# Designing a minibinder against the MarR repressor

The binder covers a largely helical surface of MarR, the multiple antibiotic resistance operon transcription repressor from Faecalicoccus. A short loop crosses this surface, with a partly nonpolar helix on one side and a polar, positively charged stretch on the other.

Target sequence: MENRNAKILIGLSRNVHALHRQTAQLLLKHHITLSQFGVLEVLYSKGDLRIGEVQDKILSSTGTMPTILKNLERRQYIQKMVDPQDKRATKLHLLDKGKDLVEKVLPENLKQIEQYCSHLSEDEKEELIHLLKKLGGK

Starting binder: DYSYKIFLGTQESLDKLYNVMDEAKEKGIYDKYKDTFDKFEEAFRKLIENPNNKEAAKKAMEEFQKFLDKYNQ

Predicted complex (target, then binder):
């Protein structure tokens, strides 16, 4: 089908999938999965969050979240806490070991992203960011 | 689409593998299974690099599930 809207969708999907594979390959060097690192990175950047809040921000199915959290907790990257604002809710906290891992991996990840985007000029990057914001809504 | 499903399934399998590996270390039985763990991690690494190999993906995931079933007995 020769449809520009379909081409936009295909282009977005191909690039996201390529970046996910590249990131997963990097993360294998550190024996973690894409979703496991996603949890750590979100907590690193946003601070303590409820499980549902983390789940909304990462690429993960609901069915695998318990396995991901169990692994991260066992490795002492995170801990679960009672939410002081709602004692029936669980919050996740990034421990020092998890923070150290993010700080080790993130520069490597950013370098990979820089290389991935290297075919675009700075003006082209700005235009793409603008168009992506417009595509997602206002 | 189908290649990305293989990628996602591979990530899920790695989550389980790392959990079992860490559990084995805690129980002091990691060395007994180390070669098997290394084999599966390498198979999944190859699938991340080349997700188009449906036959390798099916075989790796079936063998891994058989291992998990036996390990958890």
């Amino acid at each position: 089908m020769e449809n520009r809207n379909a081409k936009i969708l295909i282009g977005l999907s191909r690039n996201v999938h390529a970046l996910h594979r590249q990131t997963a390959q990097l993360l294998l060097k550190h024996h973690i999965t894409l979703s496991q690192f996603g949890v750590l990175e979100v907590l690193y950047s946003k601070g303590d969050l409820r499980i549902g809040e983390v789940q909304d921000k990462i690429l993960s199915s609901t069915g695998t979240m318990p396995t991901i959290l169990k692994n991260l907790e066992r490795r002492q990257y995170i801990q679960k806490m009672v939410d002081p604002q709602d004692k029936r809710a669980t919050k996740l906290h990034l421990l020092d070991k998890g923070k150290d891992l993010v700080e080790k991996v993130l520069p490597e990840n950013l370098k990979q992203i820089e290389q991935y985007c290297s075919h675009l000029s700075e003006d082209e990057k700005e235009e793409l960011i603008h168009l992506l914001k417009k595509l997602g809504g206002k | 689409d189908y290649s990305y499903k293989i990628f996602l399934g591979t990530q899920e399998s790695l989550d389980k593998l790392y959990n079992v590996m860490d559990e084995a270390k805690e129980k002091g039985i990691y060395d007994k299974y180390k070669d098997t763990f290394d084999k599966f991690e390498e198979a999944f690494r190859k699938l991340i690099e080349n997700p188009n190999n449906k036959e390798a993906a099916k075989k790796a995931m079936e063998e891994f599930q058989k291992f998990l079933d036996k390990y958890n007995q």

All structures and binding outcomes here are computer predictions, not measurements.

On the binder's first helix, Tyr4 and Phe7 meet the target helix around His20, Gln11, Asp15 and Tyr18 reach the target loop region around Thr33, and later residues face target Arg74 and Arg75. The second helix lies over target Leu28. Each variant is built from and compared with the incumbent, the best design so far. Residues below belong to the binder unless marked as the target's.

## The target's loop and its flanks

What happens with isoleucine in place of Asp15 and arginine in place of Glu41? Predicted affinity decreases sharply. Asp15 hydrogen-bonds to target Thr33 and Gln36, which an isoleucine side chain cannot do, and Glu41 to target His31. No reliable complex emerges, so the new contacts are unknown.

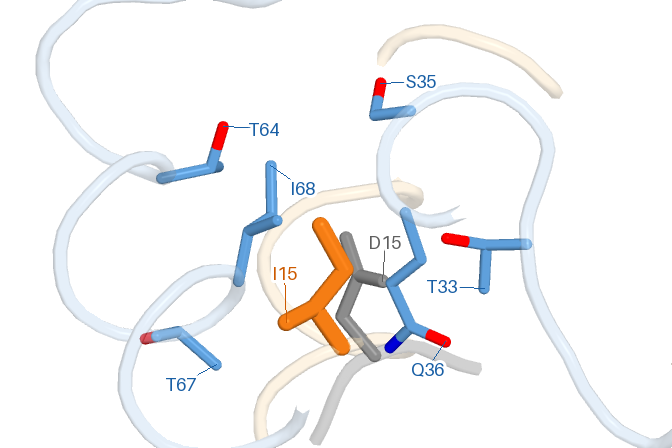
Isoleucine (orange) in place of Asp15 (gray), overlaid on the incumbent's pose near target Thr33 and Gln36 (blue). Each close-up shows one of several predicted models, with close polar atoms joined by dashes; only those that persist from model to model count as bonds in the text.

How does the binder fare with lysine in place of Tyr18 and aspartate in place of Glu23? It is expected to be a much weaker binder, and its placement is uncertain. Lysine removes a ring covering target His31, Ile32, Thr33 and Arg75, while aspartate shortens a side chain resting on target Arg74. Either could matter.

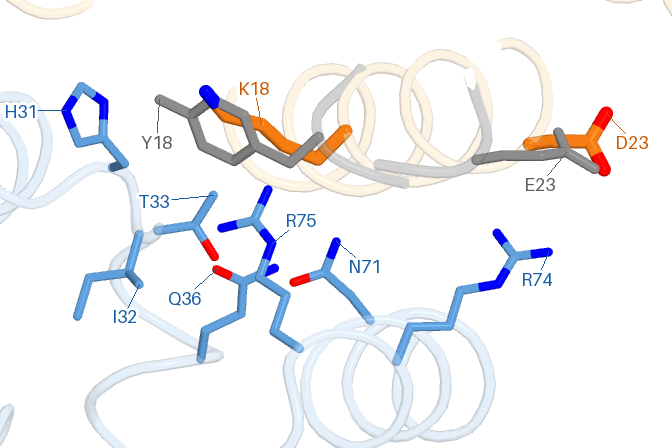
Lysine and aspartate in place of Tyr18 and Glu23, near target His31, Thr33 and Arg74.

What about leucine in place of Glu26 and valine in place of Ile48? The pair is computed to be strongly unfavorable, with no dependable binding geometry. Leucine cannot keep the salt bridge to target Arg74, and valine offers less surface to target Ala24, Gln25 and Leu28.

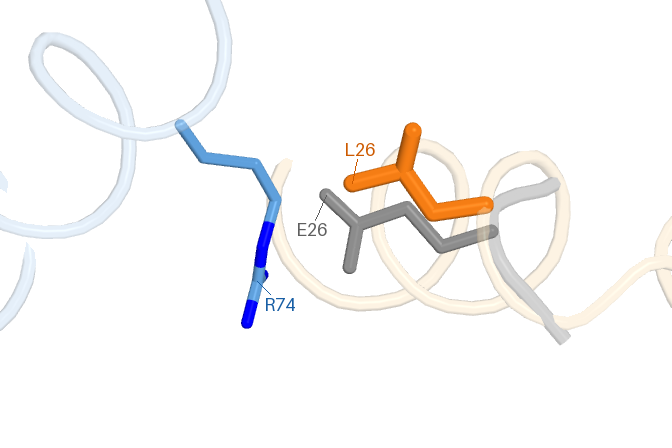
Leucine in place of Glu26, overlaid on the incumbent's pose beside target Arg74.

What follows from asparagine in place of Glu41 and arginine in place of Ile48? Predicted affinity decreases greatly. The complex is too uncertain to interpret, but arginine may suit the largely nonpolar site of Ile48 poorly, and asparagine may not reach target His31.

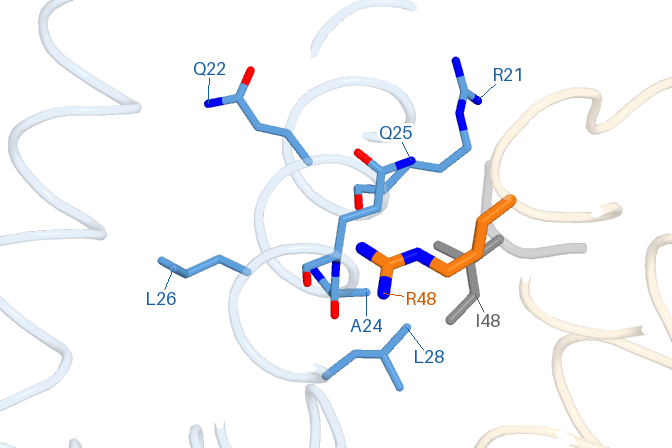
Arginine in place of Ile48, overlaid on the incumbent's pose near target Ala24, Gln25 and Leu28.

How does isoleucine in place of Asp15 combine with proline in place of Glu26? This variant is expected to be a far weaker binder and cannot be placed reliably. It removes the acids that engage target Thr33, Gln36 and Arg74, and proline may also distort the helix.

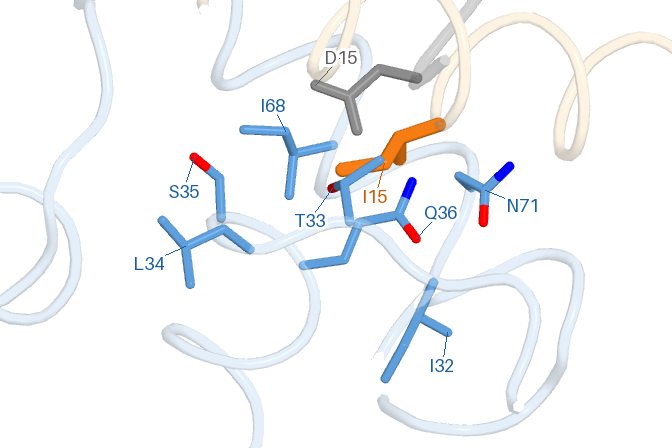
Isoleucine in place of Asp15, overlaid on the incumbent's pose near target Thr33, Gln36 and Ile68.

What comes of glutamate in place of Gln11 and leucine in place of Glu41? Predicted affinity increases, and this variant becomes the incumbent. Glu11 keeps the hydrogen bond to the backbone of target Leu34 and adds packing against target Thr33. Leu41 lets go of target His31, so that bond appears dispensable. A carboxylate may suit the backbone site better, though neither substitution is tested alone.

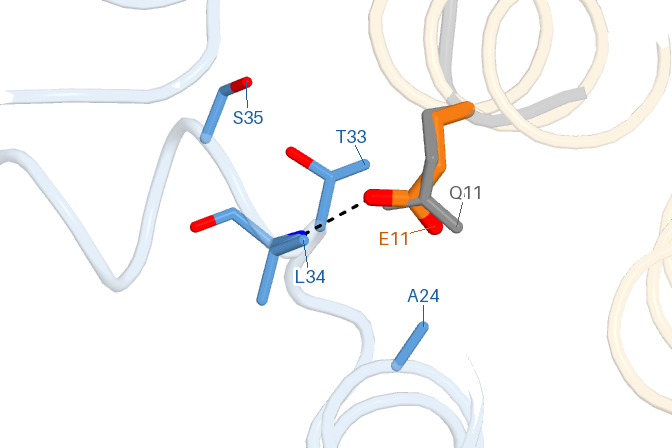
Glutamate in place of Gln11, beside target Thr33, Leu34 and Ser35.

## Around the target's basic patch and Leu28

What is the effect of threonine in place of Asp1, tryptophan in place of Tyr18 and glutamate in place of Asp22? The set is computed to be unfavorable. Trp18 keeps the loop contacts and reaches target Leu28, but Glu22 loses the salt bridge to target Arg75, and Asn19 its hydrogen bonds to target Arg74. Thr1 makes no lasting contact. The bigger ring may not repay these polar losses.

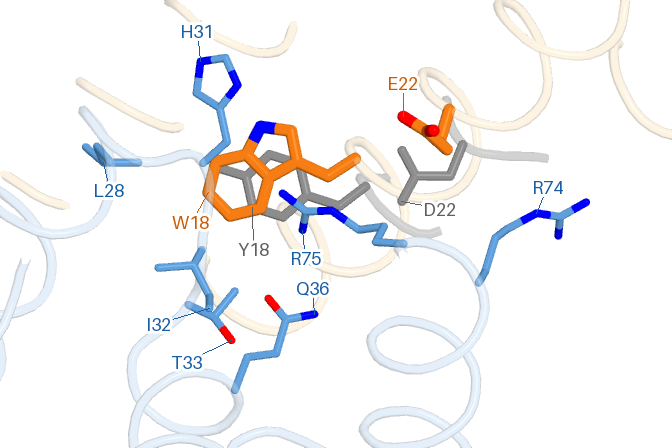
Tryptophan and glutamate in place of Tyr18 and Asp22, near target Leu28, His31 and Arg75.

And glutamate in place of Asp1, with aspartate in place of Asn19? Predicted affinity decreases steeply. Position 1 still only grazes target His17, while Asp19 forms salt bridges with target Lys70 and Arg74. These apparently attractive contacts do not explain the result.

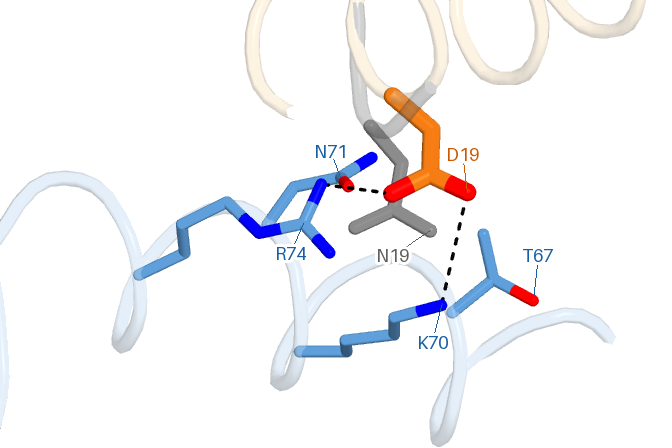
Aspartate in place of Asn19, near target Lys70 and Arg74.

Where do proline in place of Asp1, valine in place of Glu23 and tyrosine in place of Arg45 lead? The variant is expected to be a weaker binder. Positions 1 and 23 have little contact to lose, and Tyr45 adds target Gln25 to its Leu28 contact. However, Tyr4 and Phe7 lose their interactions with target His20, which may outweigh new hydrogen bonds from Glu11.

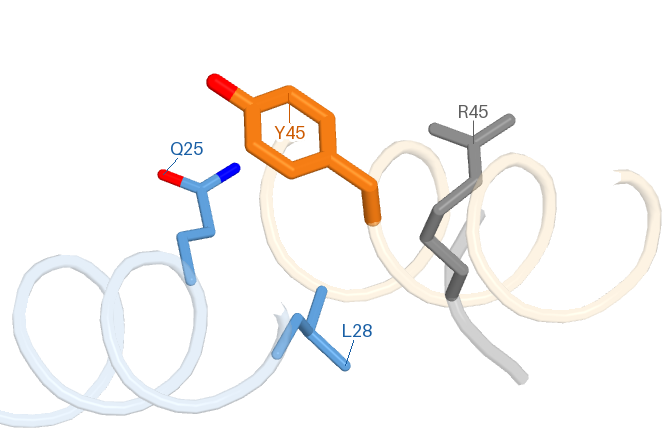
Tyrosine in place of Arg45, beside target Gln25 and Leu28.

What results from glutamate in place of Asp15, glycine in place of Asn19 and histidine in place of Arg45? The combination is computed to be favorable, and all three are carried forward. Glu15 keeps the hydrogen bonds to target Thr33 and Gln36 and also reaches target Ile68 and Asn71. Gly19 retains only the backbone bond to target Arg74, and His45 stays on target Leu28. Glutamate's extra length is a plausible but unisolated cause.

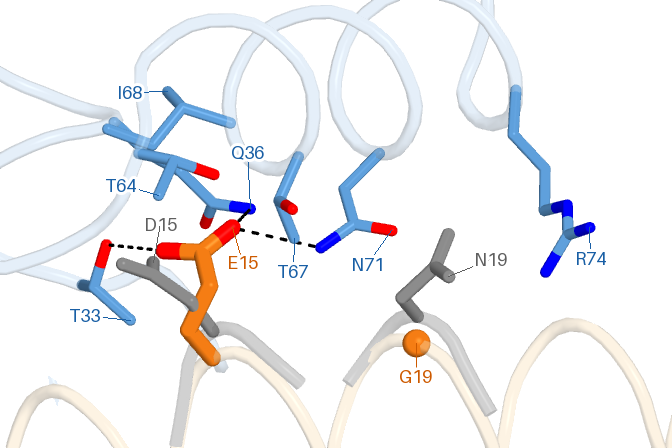
Glutamate and glycine in place of Asp15 and Asn19, near target Gln36, Ile68, Asn71 and Arg74.

How do alanine in place of Tyr4, glutamate in place of Gly19 and glycine in place of Glu23 perform? Predicted affinity decreases. Ala4 loses the hydrogen bond to target His20 and most contact with target His17. Glu19 leans on target Arg74 without the backbone bond, and Gly23 gives up a faint contact there. Glu15 also leaves target Thr33, so several losses may contribute.

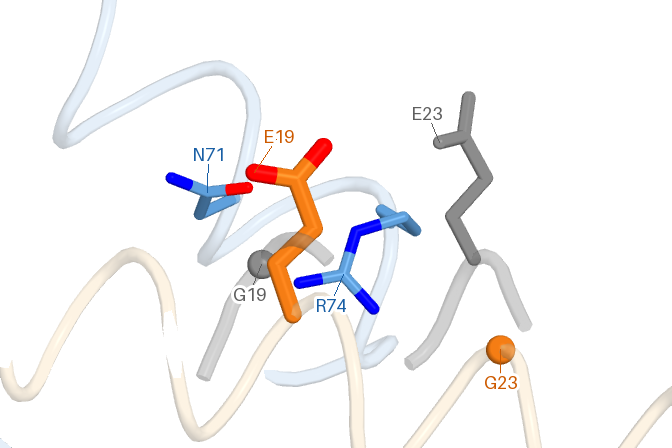
Glutamate and glycine in place of Gly19 and Glu23, near target Asn71 and Arg74.

What of methionine in place of Glu26 and valine in place of His45? Together they are computed to be unfavorable. Met26 still touches target Arg74, and Val45 target Leu28, but the salt bridge disappears, as do Glu15 hydrogen bonds to target Thr33, Gln36 and Asn71. Packing alone seems a poor replacement for charge pairing.

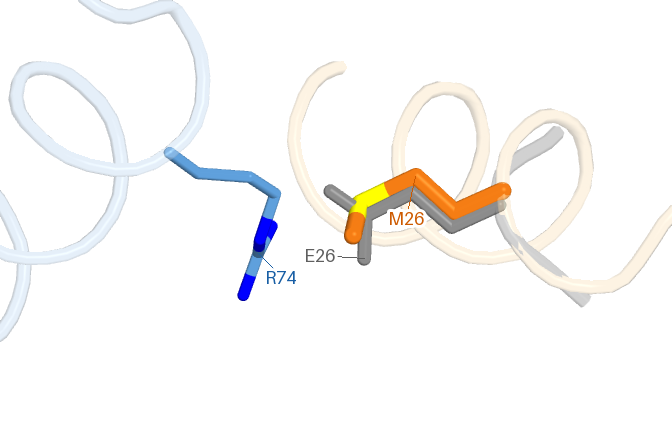
Methionine in place of Glu26, beside target Arg74.

## Along the binder's first helix

What changes with histidine in place of Phe7 and isoleucine in place of Leu14? Predicted affinity decreases sharply. Phe7 nestles among target His20, Arg21, Ala24 and Leu34, whereas the smaller, more polar histidine retains only target Arg21. Ile14 firms up a marginal contact with target Thr33, so the lost ring packing seems the likelier cause.

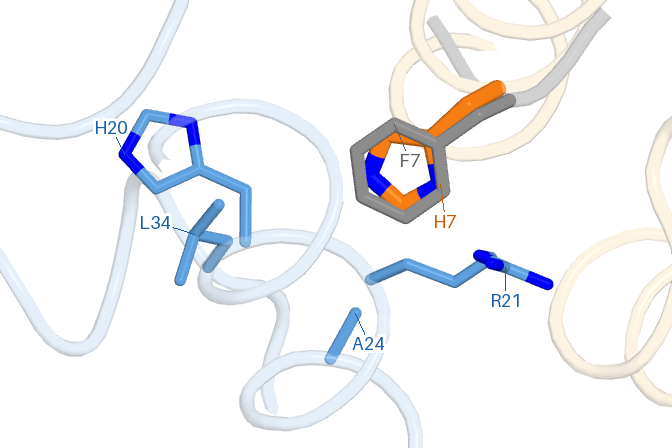
Histidine in place of Phe7, among target His20, Arg21, Ala24 and Leu34.

How about tyrosine in place of Phe7 and glutamine in place of Asn50? A weaker binder is expected. Tyr7 keeps the other ring contacts but loses target Leu34, perhaps because its hydroxyl suits that nonpolar spot poorly. Position 50 has no stable target contact before or after.

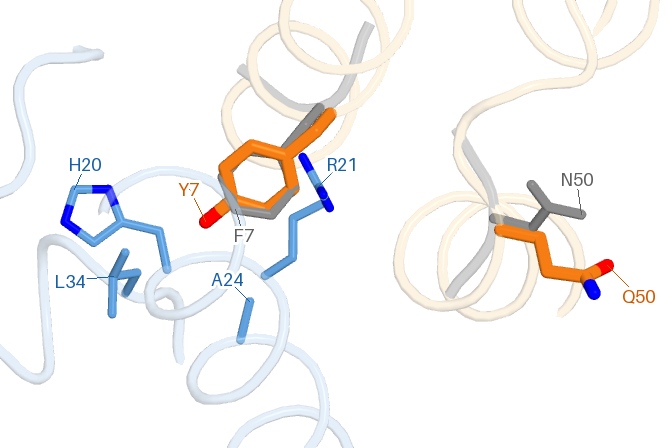
Tyrosine and glutamine in place of Phe7 and Asn50, with target His20, Arg21, Ala24 and Leu34.

What happens with serine in place of Leu8, aspartate in place of Leu14 and glutamine in place of Asn50? The set is computed to be highly unfavorable, leaving no trustworthy complex. Leu8 rests on target Thr62, and Leu14 skims target Leu28 and Thr33. A charge at position 14 may be costly in these partly nonpolar surroundings.

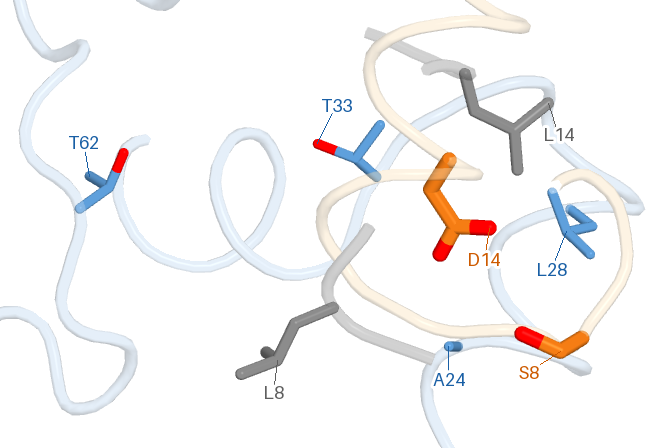
Serine and aspartate in place of Leu8 and Leu14, with target Leu28, Thr33 and Thr62.

What does glutamine in place of both Tyr18 and Glu23 do? Predicted affinity decreases greatly. Gln18 trades ring packing on the loop for hydrogen bonds to target His31 and Gln36 and contact with target Arg75. Position 23 still just brushes target Arg74, while Gly19, Asp22 and Glu26 lose contacts with the target's arginines. Polar bonds apparently do not replace the ring.

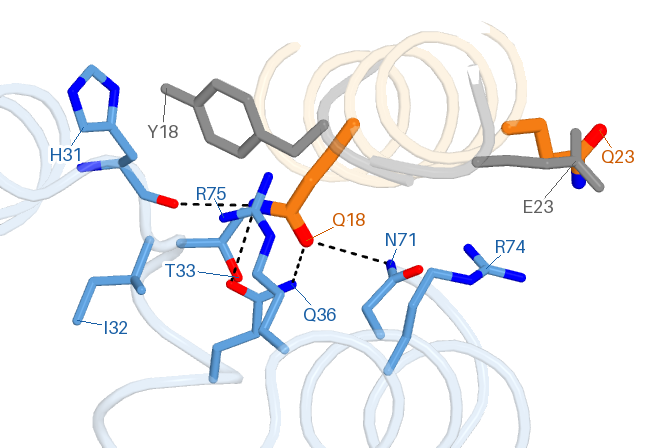
Glutamine in place of Tyr18 and Glu23, near target His31, Gln36, Arg74 and Arg75.

How does the design respond to glutamine in place of Leu8 and valine in place of Thr10? Predicted affinity increases, and both substitutions are kept. Position 8 releases target Thr62, and neither new residue steadily touches the target. Elsewhere, Ile48 gains a backbone hydrogen bond to target Gln25, and Glu49 shifts from target Gln25 to Leu28. The effect may be indirect, as the contacts offer no clear explanation.

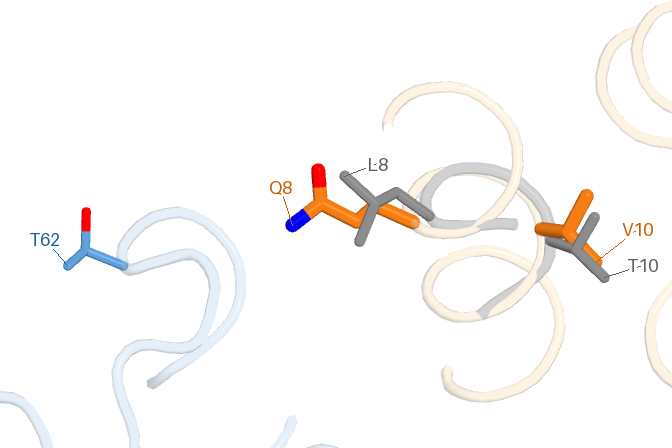
Glutamine and valine in place of Leu8 and Thr10, with target Thr62.

## The whole interface

This last variant is the best overall and is expected to be a much stronger binder than the start. It carries Gln8, Val10, Glu11, Glu15, Gly19, Leu41 and His45.

Final binder: DYSYKIFQGVEESLEKLYGVMDEAKEKGIYDKYKDTFDKFLEAFHKLIENPNNKEAAKKAMEEFQKFLDKYNQ

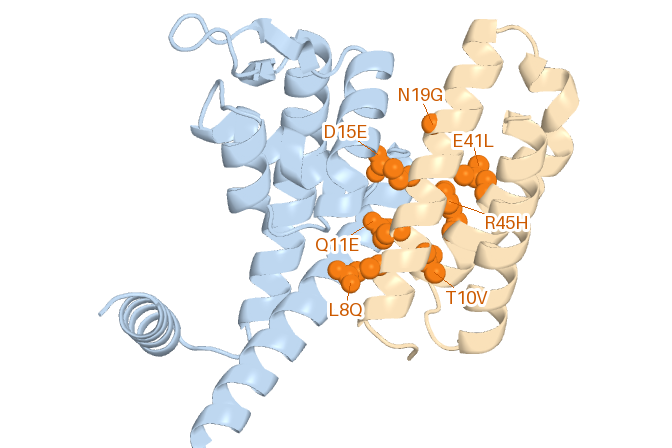
The final complex, with the target pale blue, the binder pale orange and side chains that differ from the start as orange spheres.

The predictions favor aromatic packing from Tyr4 at target His17 and His20, Phe7 reaching target Leu34, and Tyr18 across the target loop. Ile48 and His45 cover the patch around target Leu28. They also favor well-placed acids: Glu11 at the backbone of target Leu34, Asp22 and Glu26 paired with target Arg75 and Arg74, and Glu15 against target Thr33, Gln36 and Ile68, although its hydrogen bonds do not persist in the final complex.

Since substitutions always come in groups here, each preference is an inference. The predictions argue against replacing Phe7, Tyr18 or Ile48, putting isoleucine at position 15, removing the charge at 26, or introducing aspartate at 14. Even beside the target's basic patch, both variants with an acid at position 19 are computed to be unfavorable, so charge appears to help only where it is well positioned.